Client: The target is a bacterial catechol 2,3-dioxygenase: MITLHHTHLMATDIDATIAFWRNGFDAEVVYDTEFAGARNVFLRIGTGRIHLYDQPPKTMGQGTVHHIGIQTDELDALVRHLRQLGVSVTDIRRHPTADYAMAEGPDHLLIELFHPHTVPPELRDYFS

The starting nanobody, numbered sequentially along its chain, is: QVQLVESGGGLVQPGGSLRLSCAASGIDFSISTVGWYRQAPGKQRELVARSFGPISIRYADSVKGRFTISRDNDKSTVYLQMNSLKPEDTAVYYCNIALYSGKEGLVIDSWGQGTQVTVSS

Consultant: Everything said here about structures and binding comes from computational prediction rather than measurement.

Client: What does G53->P do in the nanobody's CDR2?

Consultant: It ranks better and becomes the current lead. Glycine only grazes target H81, whereas the proline's backbone hydrogen-bonds to it. Binder I55 also shifts from target H81 toward E74. Proline restricts backbone motion, so it may hold the loop in a suitable shape.

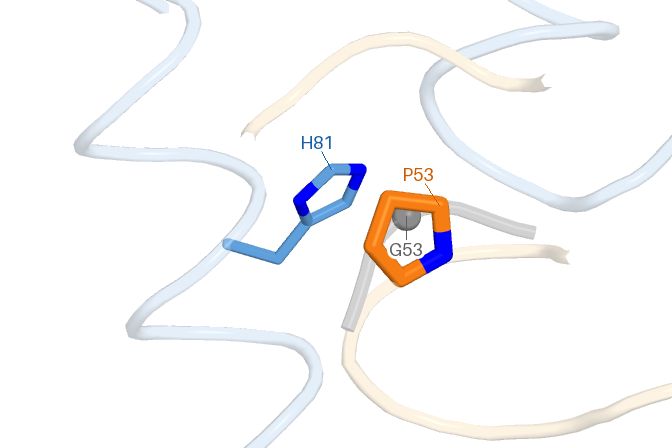
G53->P beside target H81, with the old side chain gray, the new one orange and target residues blue. The close-ups each come from a single predicted structure, whose polar contacts are dashed; some don't hold up in repeat predictions, and the text doesn't count them.

Client: And A98->G in CDR3?

Consultant: Predicted binding improves, so the glycine stays. The contacts don't explain why. Alanine's backbone hydrogen bond to target N23 fades to a slight touch, and binder I31, N96 and Y100 lose hydrogen bonds too. Binder R50 even ends up near target R22, another positive charge.

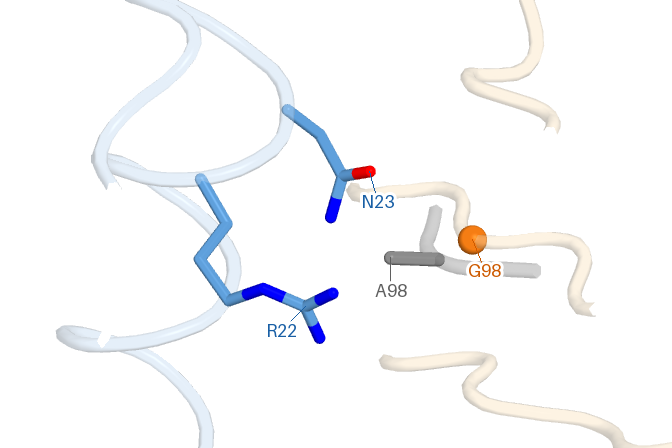
A98->G with target R22 and N23.

Client: How does F52->L/I55->L/I57->T fare in CDR2?

Consultant: It ranks about the same, so the current lead stands. L52 keeps phenylalanine's packing against target N23 and D26 but gives up G24, F25 and H81. L55 adds H81 to its contacts with target E74, A77 and L78. Position 57 makes no lasting contact either way. Binder S56 switches its hydrogen bonding from target D26 to E74, and binder R58 loses its salt bridge to E28. Gains and losses may cancel.

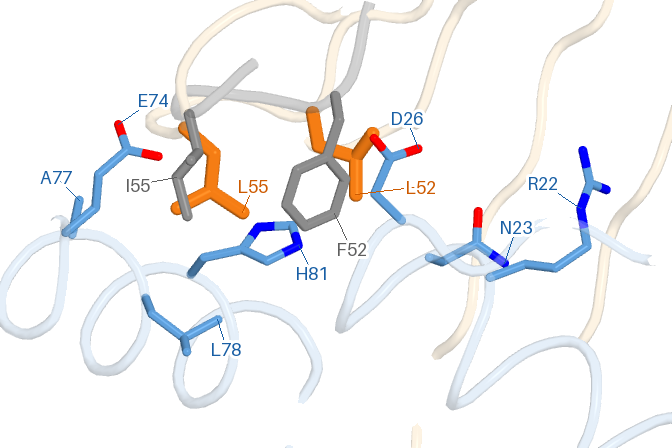
F52->L and I55->L with target N23, D26, E74, A77, L78 and H81.

Client: What about P54->S/S101->N, spanning CDR2 and CDR3?

Consultant: The modelled interface improves, and both substitutions join the current lead. Proline lies against target A77 and H81, while serine makes no steady contact and binder I55 regains H81. Position 101 only brushes target L85 and now G86. Removing the second consecutive proline may let CDR2 settle, but neither substitution can be credited separately.

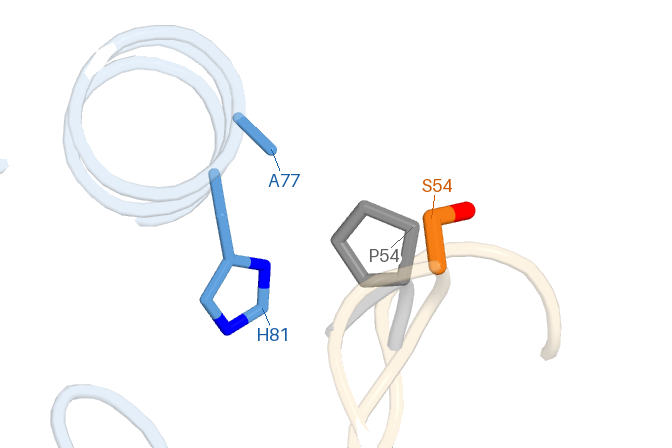
P54->S with target A77 and H81.

Client: What happens with G102->N in CDR3?

Consultant: That trial ranks worse, and glycine is kept. Both residues make a backbone-to-backbone hydrogen bond with target L85. Asparagine additionally rests against target G86 and bonds to its backbone, so the contacts don't account for the drop. Perhaps this bend needs glycine's conformational freedom.

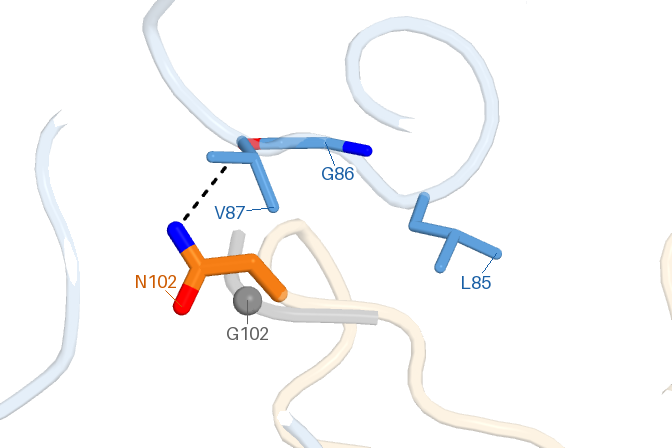
G102->N with target L85, G86 and V87.

Client: And D109->Y, further along CDR3?

Consultant: Predicted binding is reduced, so aspartate remains. Its salt bridge with target R22 gives way to a hydrogen bond and packing from tyrosine, and binder R50 loses its bond to the R22 backbone. A neutral ring probably complements that arginine less well than a negative charge does.

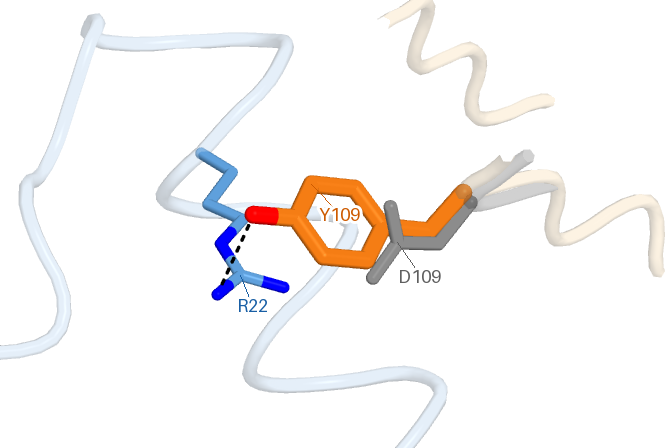
D109->Y with target R22.

Client: How about T33->Q/G98->L, in CDR1 and CDR3?

Consultant: It ranks far worse and is dropped. Threonine hydrogen-bonds to target N23, but the longer glutamine reaches D26 and the R22 backbone instead, while binder R50 loses its own bond to that backbone. Leucine adds packing against target A19, R22 and N23. Disrupted polar pairing may outweigh that packing, though this trial cannot separate the substitutions.

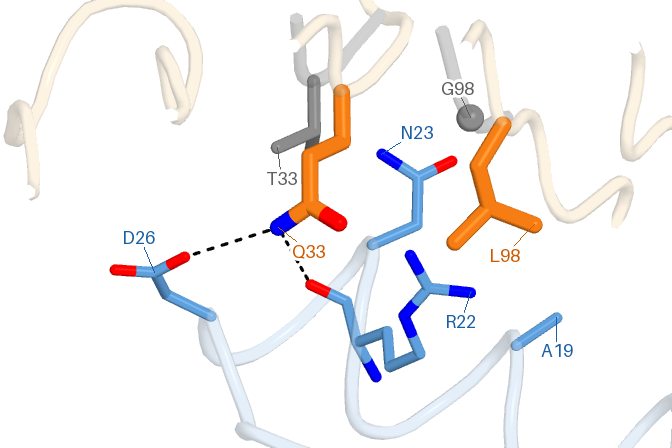
T33->Q and G98->L with target A19, R22, N23 and D26.

Client: What comes of R58->S/G98->L/N101->D?

Consultant: Predicted binding is essentially unchanged, and so is the current lead. In CDR2, serine gives up arginine's salt bridges to target D26 and E28, although binder S56 picks up a bond to D26. L98 again lies against target A19, R22 and N23, and D101 merely skims L85. Since leucine is tolerated here, suspicion for the previous drop falls on T33->Q, without being conclusive.

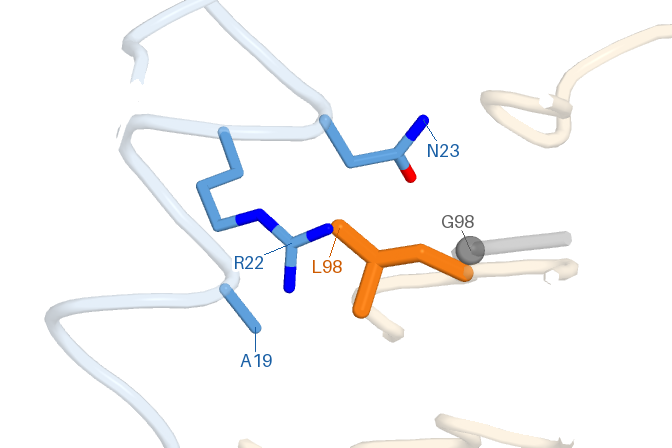
G98->L with target A19, R22 and N23.

Client: And F52->L/I55->L/L99->A?

Consultant: This combination ranks better and takes over as the current lead. L52 sits against target N23, D26 and H81, releasing G24 and F25. L55 keeps isoleucine's contacts with target E74, A77, L78 and H81, and A99 in CDR3 preserves the backbone bond to N23. Binder framework residue Y37 now packs against target E28 and hydrogen-bonds to it.

Smaller side chains may let the nanobody seat differently. The same leucines brought no gain earlier, but their companion substitution and the background differed, so L99->A is not isolated.

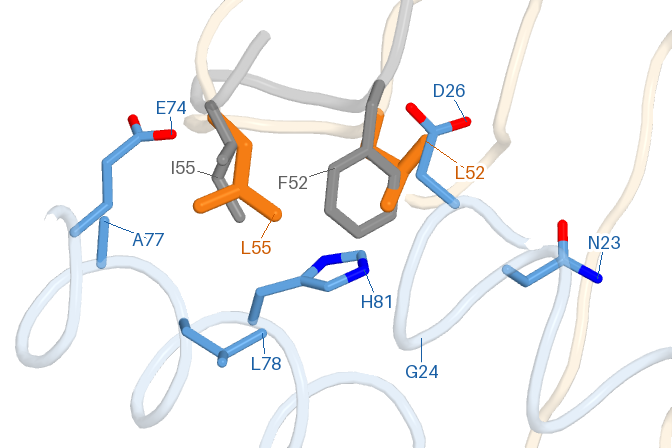
F52->L and I55->L with target N23, G24, D26, E74, A77, L78 and H81.

Client: What does P53->A do?

Consultant: The modelled interface deteriorates, so proline stays. Its ring rests against target H81, where alanine makes no lasting contact. Binder Y37 also loses target E28, and binder L52 loses N23. Proline has now outranked both glycine and alanine, consistent with a role in shaping CDR2.

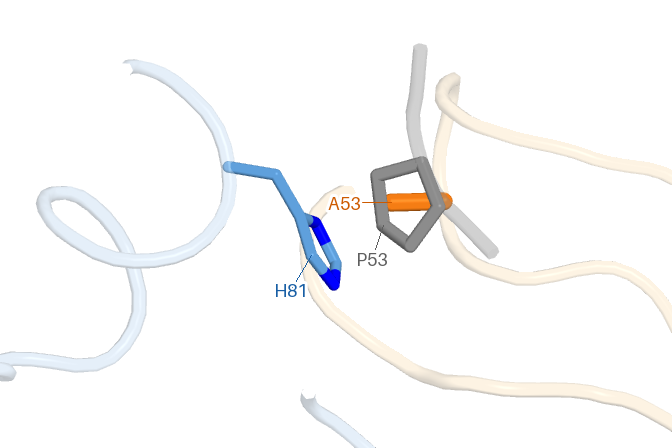
P53->A with target H81.

Client: How does L55->D/R58->Y/Y100->M turn out?

Consultant: It ranks far worse, with no reliable binding pose, and is set aside. Only the old contacts can guide us. Aspartate would bring negative charge to leucine's place by target E74, A77 and L78. Tyrosine cannot reproduce R58's salt bridges to target D26 and E28. Methionine removes the Y100 ring from target A19, F20, N23 and L85. Any of these could contribute.

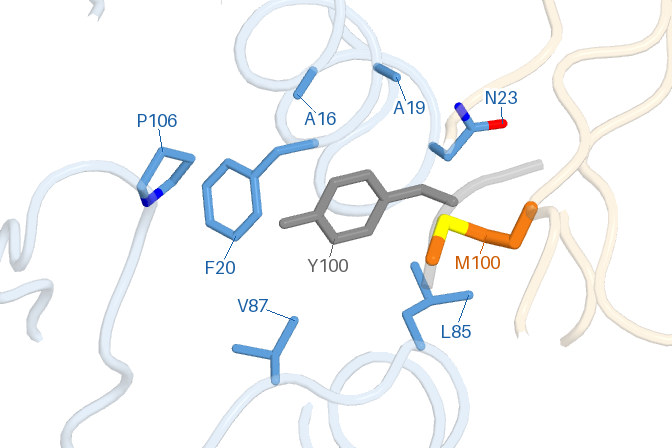
Y100->M, laid onto the earlier design's pose, with target A19, F20, N23 and L85 among the residues drawn.

Client: And T33->H/Y100->A?

Consultant: Predicted binding is greatly reduced, with no trustworthy pose, so the current lead holds. Histidine replaces the small hydroxyl side chain that bonds to target N23, and alanine strips away the ring lying against target A19, F20, N23 and L85. Crowding at one position or a cavity at the other could be responsible.

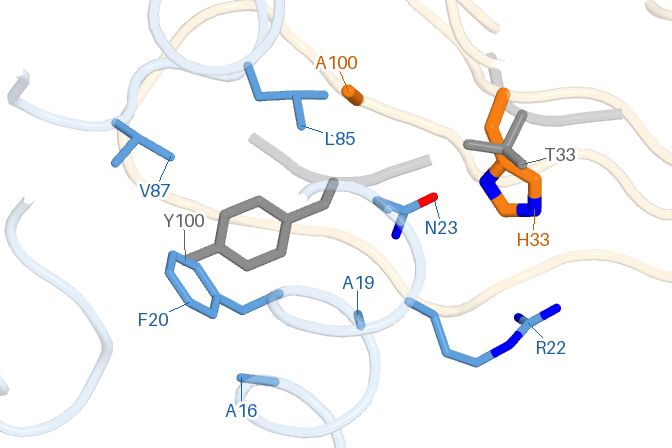
T33->H and Y100->A with target A19, F20, R22, N23 and L85.

Client: What about S56->T/I108->K?

Consultant: The pair ranks worse and is not kept. In CDR2, threonine retains serine's backbone and side-chain bonds to target E74. In CDR3, isoleucine only grazes target N23, and lysine has no steady contact. Binder Y37 loses its hold on target E28, as does the packing from binder R58. That may matter, but the local contacts don't identify which substitution is responsible.

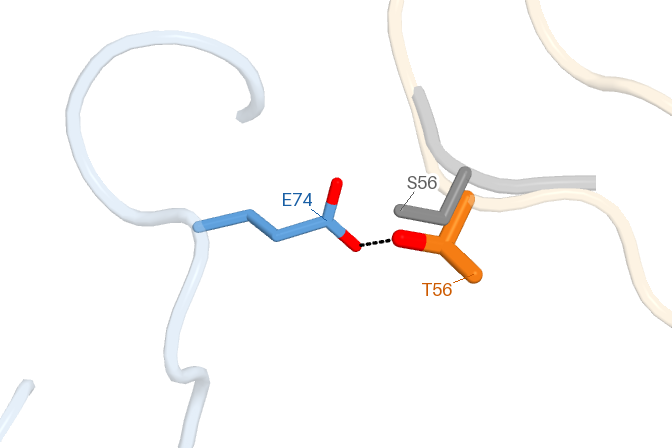
S56->T with target E74.

Client: What is the result of R50->Y/P53->N/G98->Y?

Consultant: The ranking falls sharply, no dependable pose emerges, and all three are discarded. In CDR2, tyrosine removes the charge that pairs R50 with target D26, and asparagine removes the proline ring against H81. A tyrosine at 98 could crowd target N23, although leucine is tolerated there in an earlier combination. The cause remains unresolved.

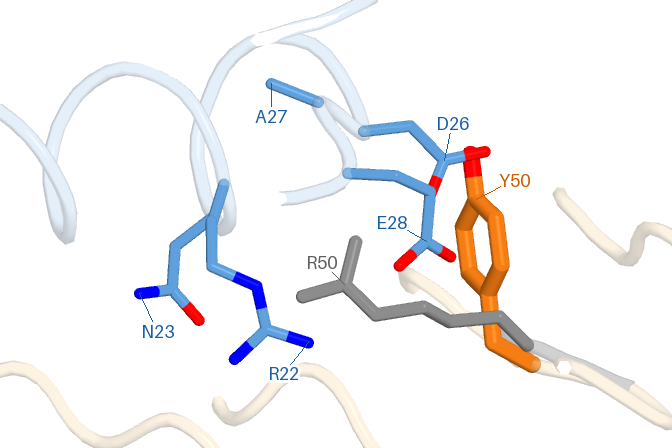
R50->Y, laid onto the earlier design's pose, with target R22, N23, D26, A27 and E28.

Client: And S56->R?

Consultant: It ranks about level with the current lead, which keeps serine. Arginine preserves the backbone bond to target E74 and forms salt bridges with D73 and E74, while binder L52 loses target N23. Exposed salt bridges compete with water, which may be why they bring no net gain.

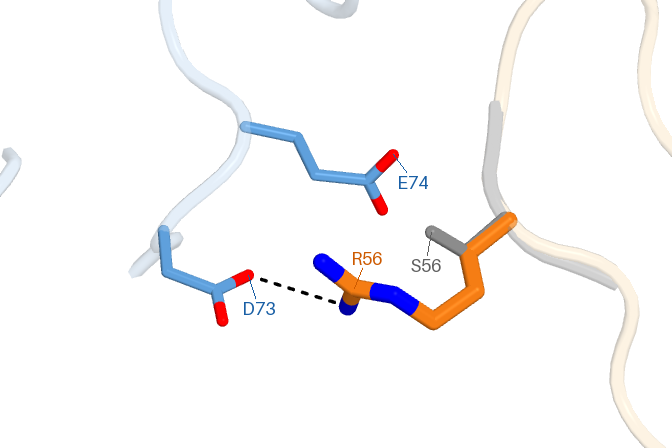
S56->R with target D73 and E74.

Client: What does Y100->V do on its own?

Consultant: The modelled interface deteriorates severely, so tyrosine stays. Of its partners, target A19, F20, N23 and L85, valine reaches only L85. Binder T33 and A99 also lose their bonds to target N23, and a new one from binder R50 evidently doesn't compensate. The large ring seems to anchor this region, which fits the drops in the trials containing methionine or alanine here.

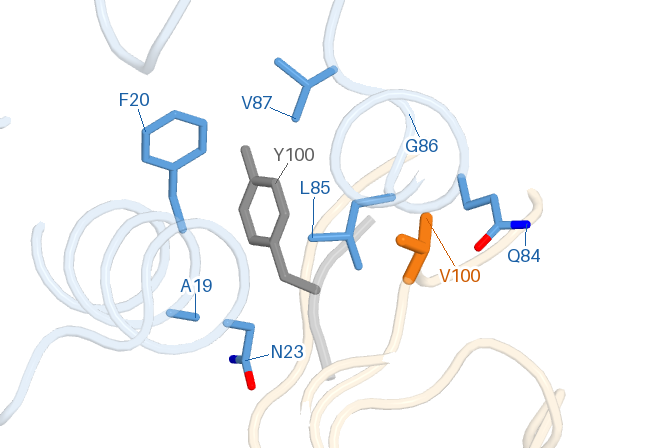
Y100->V with target A19, F20, N23 and L85 among the residues drawn.

Client: Which design is best overall?

Consultant: The one carrying F52->L/G53->P/P54->S/I55->L/A98->G/L99->A/S101->N. It ranks far better than the start and has a confidently predicted interface.

Its sequence is: QVQLVESGGGLVQPGGSLRLSCAASGIDFSISTVGWYRQAPGKQRELVARSLPSLSIRYADSVKGRFTISRDNDKSTVYLQMNSLKPEDTAVYYCNIGAYNGKEGLVIDSWGQGTQVTVSS

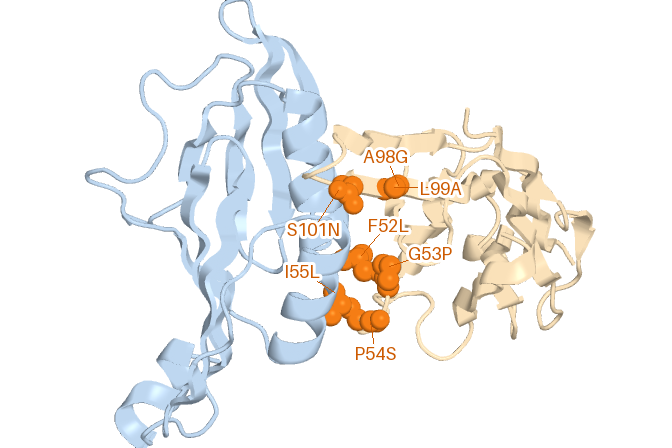
The final complex, with the target pale blue, the binder pale orange and side chains that differ from the start as orange spheres.

Client: So what does this target want from a binder?

Consultant: The predictions favor a large aromatic side chain at binder 100, lying across target A19, F20, N23 and L85. Nearby, they favor small, polar T33 and the backbone of residue 99 bonding to target N23, and glycine at 102 pairing with the L85 backbone. In CDR2, they favor proline at 53 against target H81, with hydrophobic residues at 52 and 55 along the surface from D26 to L78 and H81.

Around that core, binder R50 and R58 meet target D26, while R58 and Y37 meet E28, although R58 can be lost in one combination without a net cost. Aspartate is preferred over tyrosine at binder 109, even though its salt bridge to target R22 is not a steady feature of the final model.

The predictions argue against shrinking Y100 or replacing P53 or G102, and, less certainly, against enlarging T33 or putting an acid at 55. Extra contacts alone are a poor guide: they bring no benefit at binder 56 and come with a worse ranking at 102.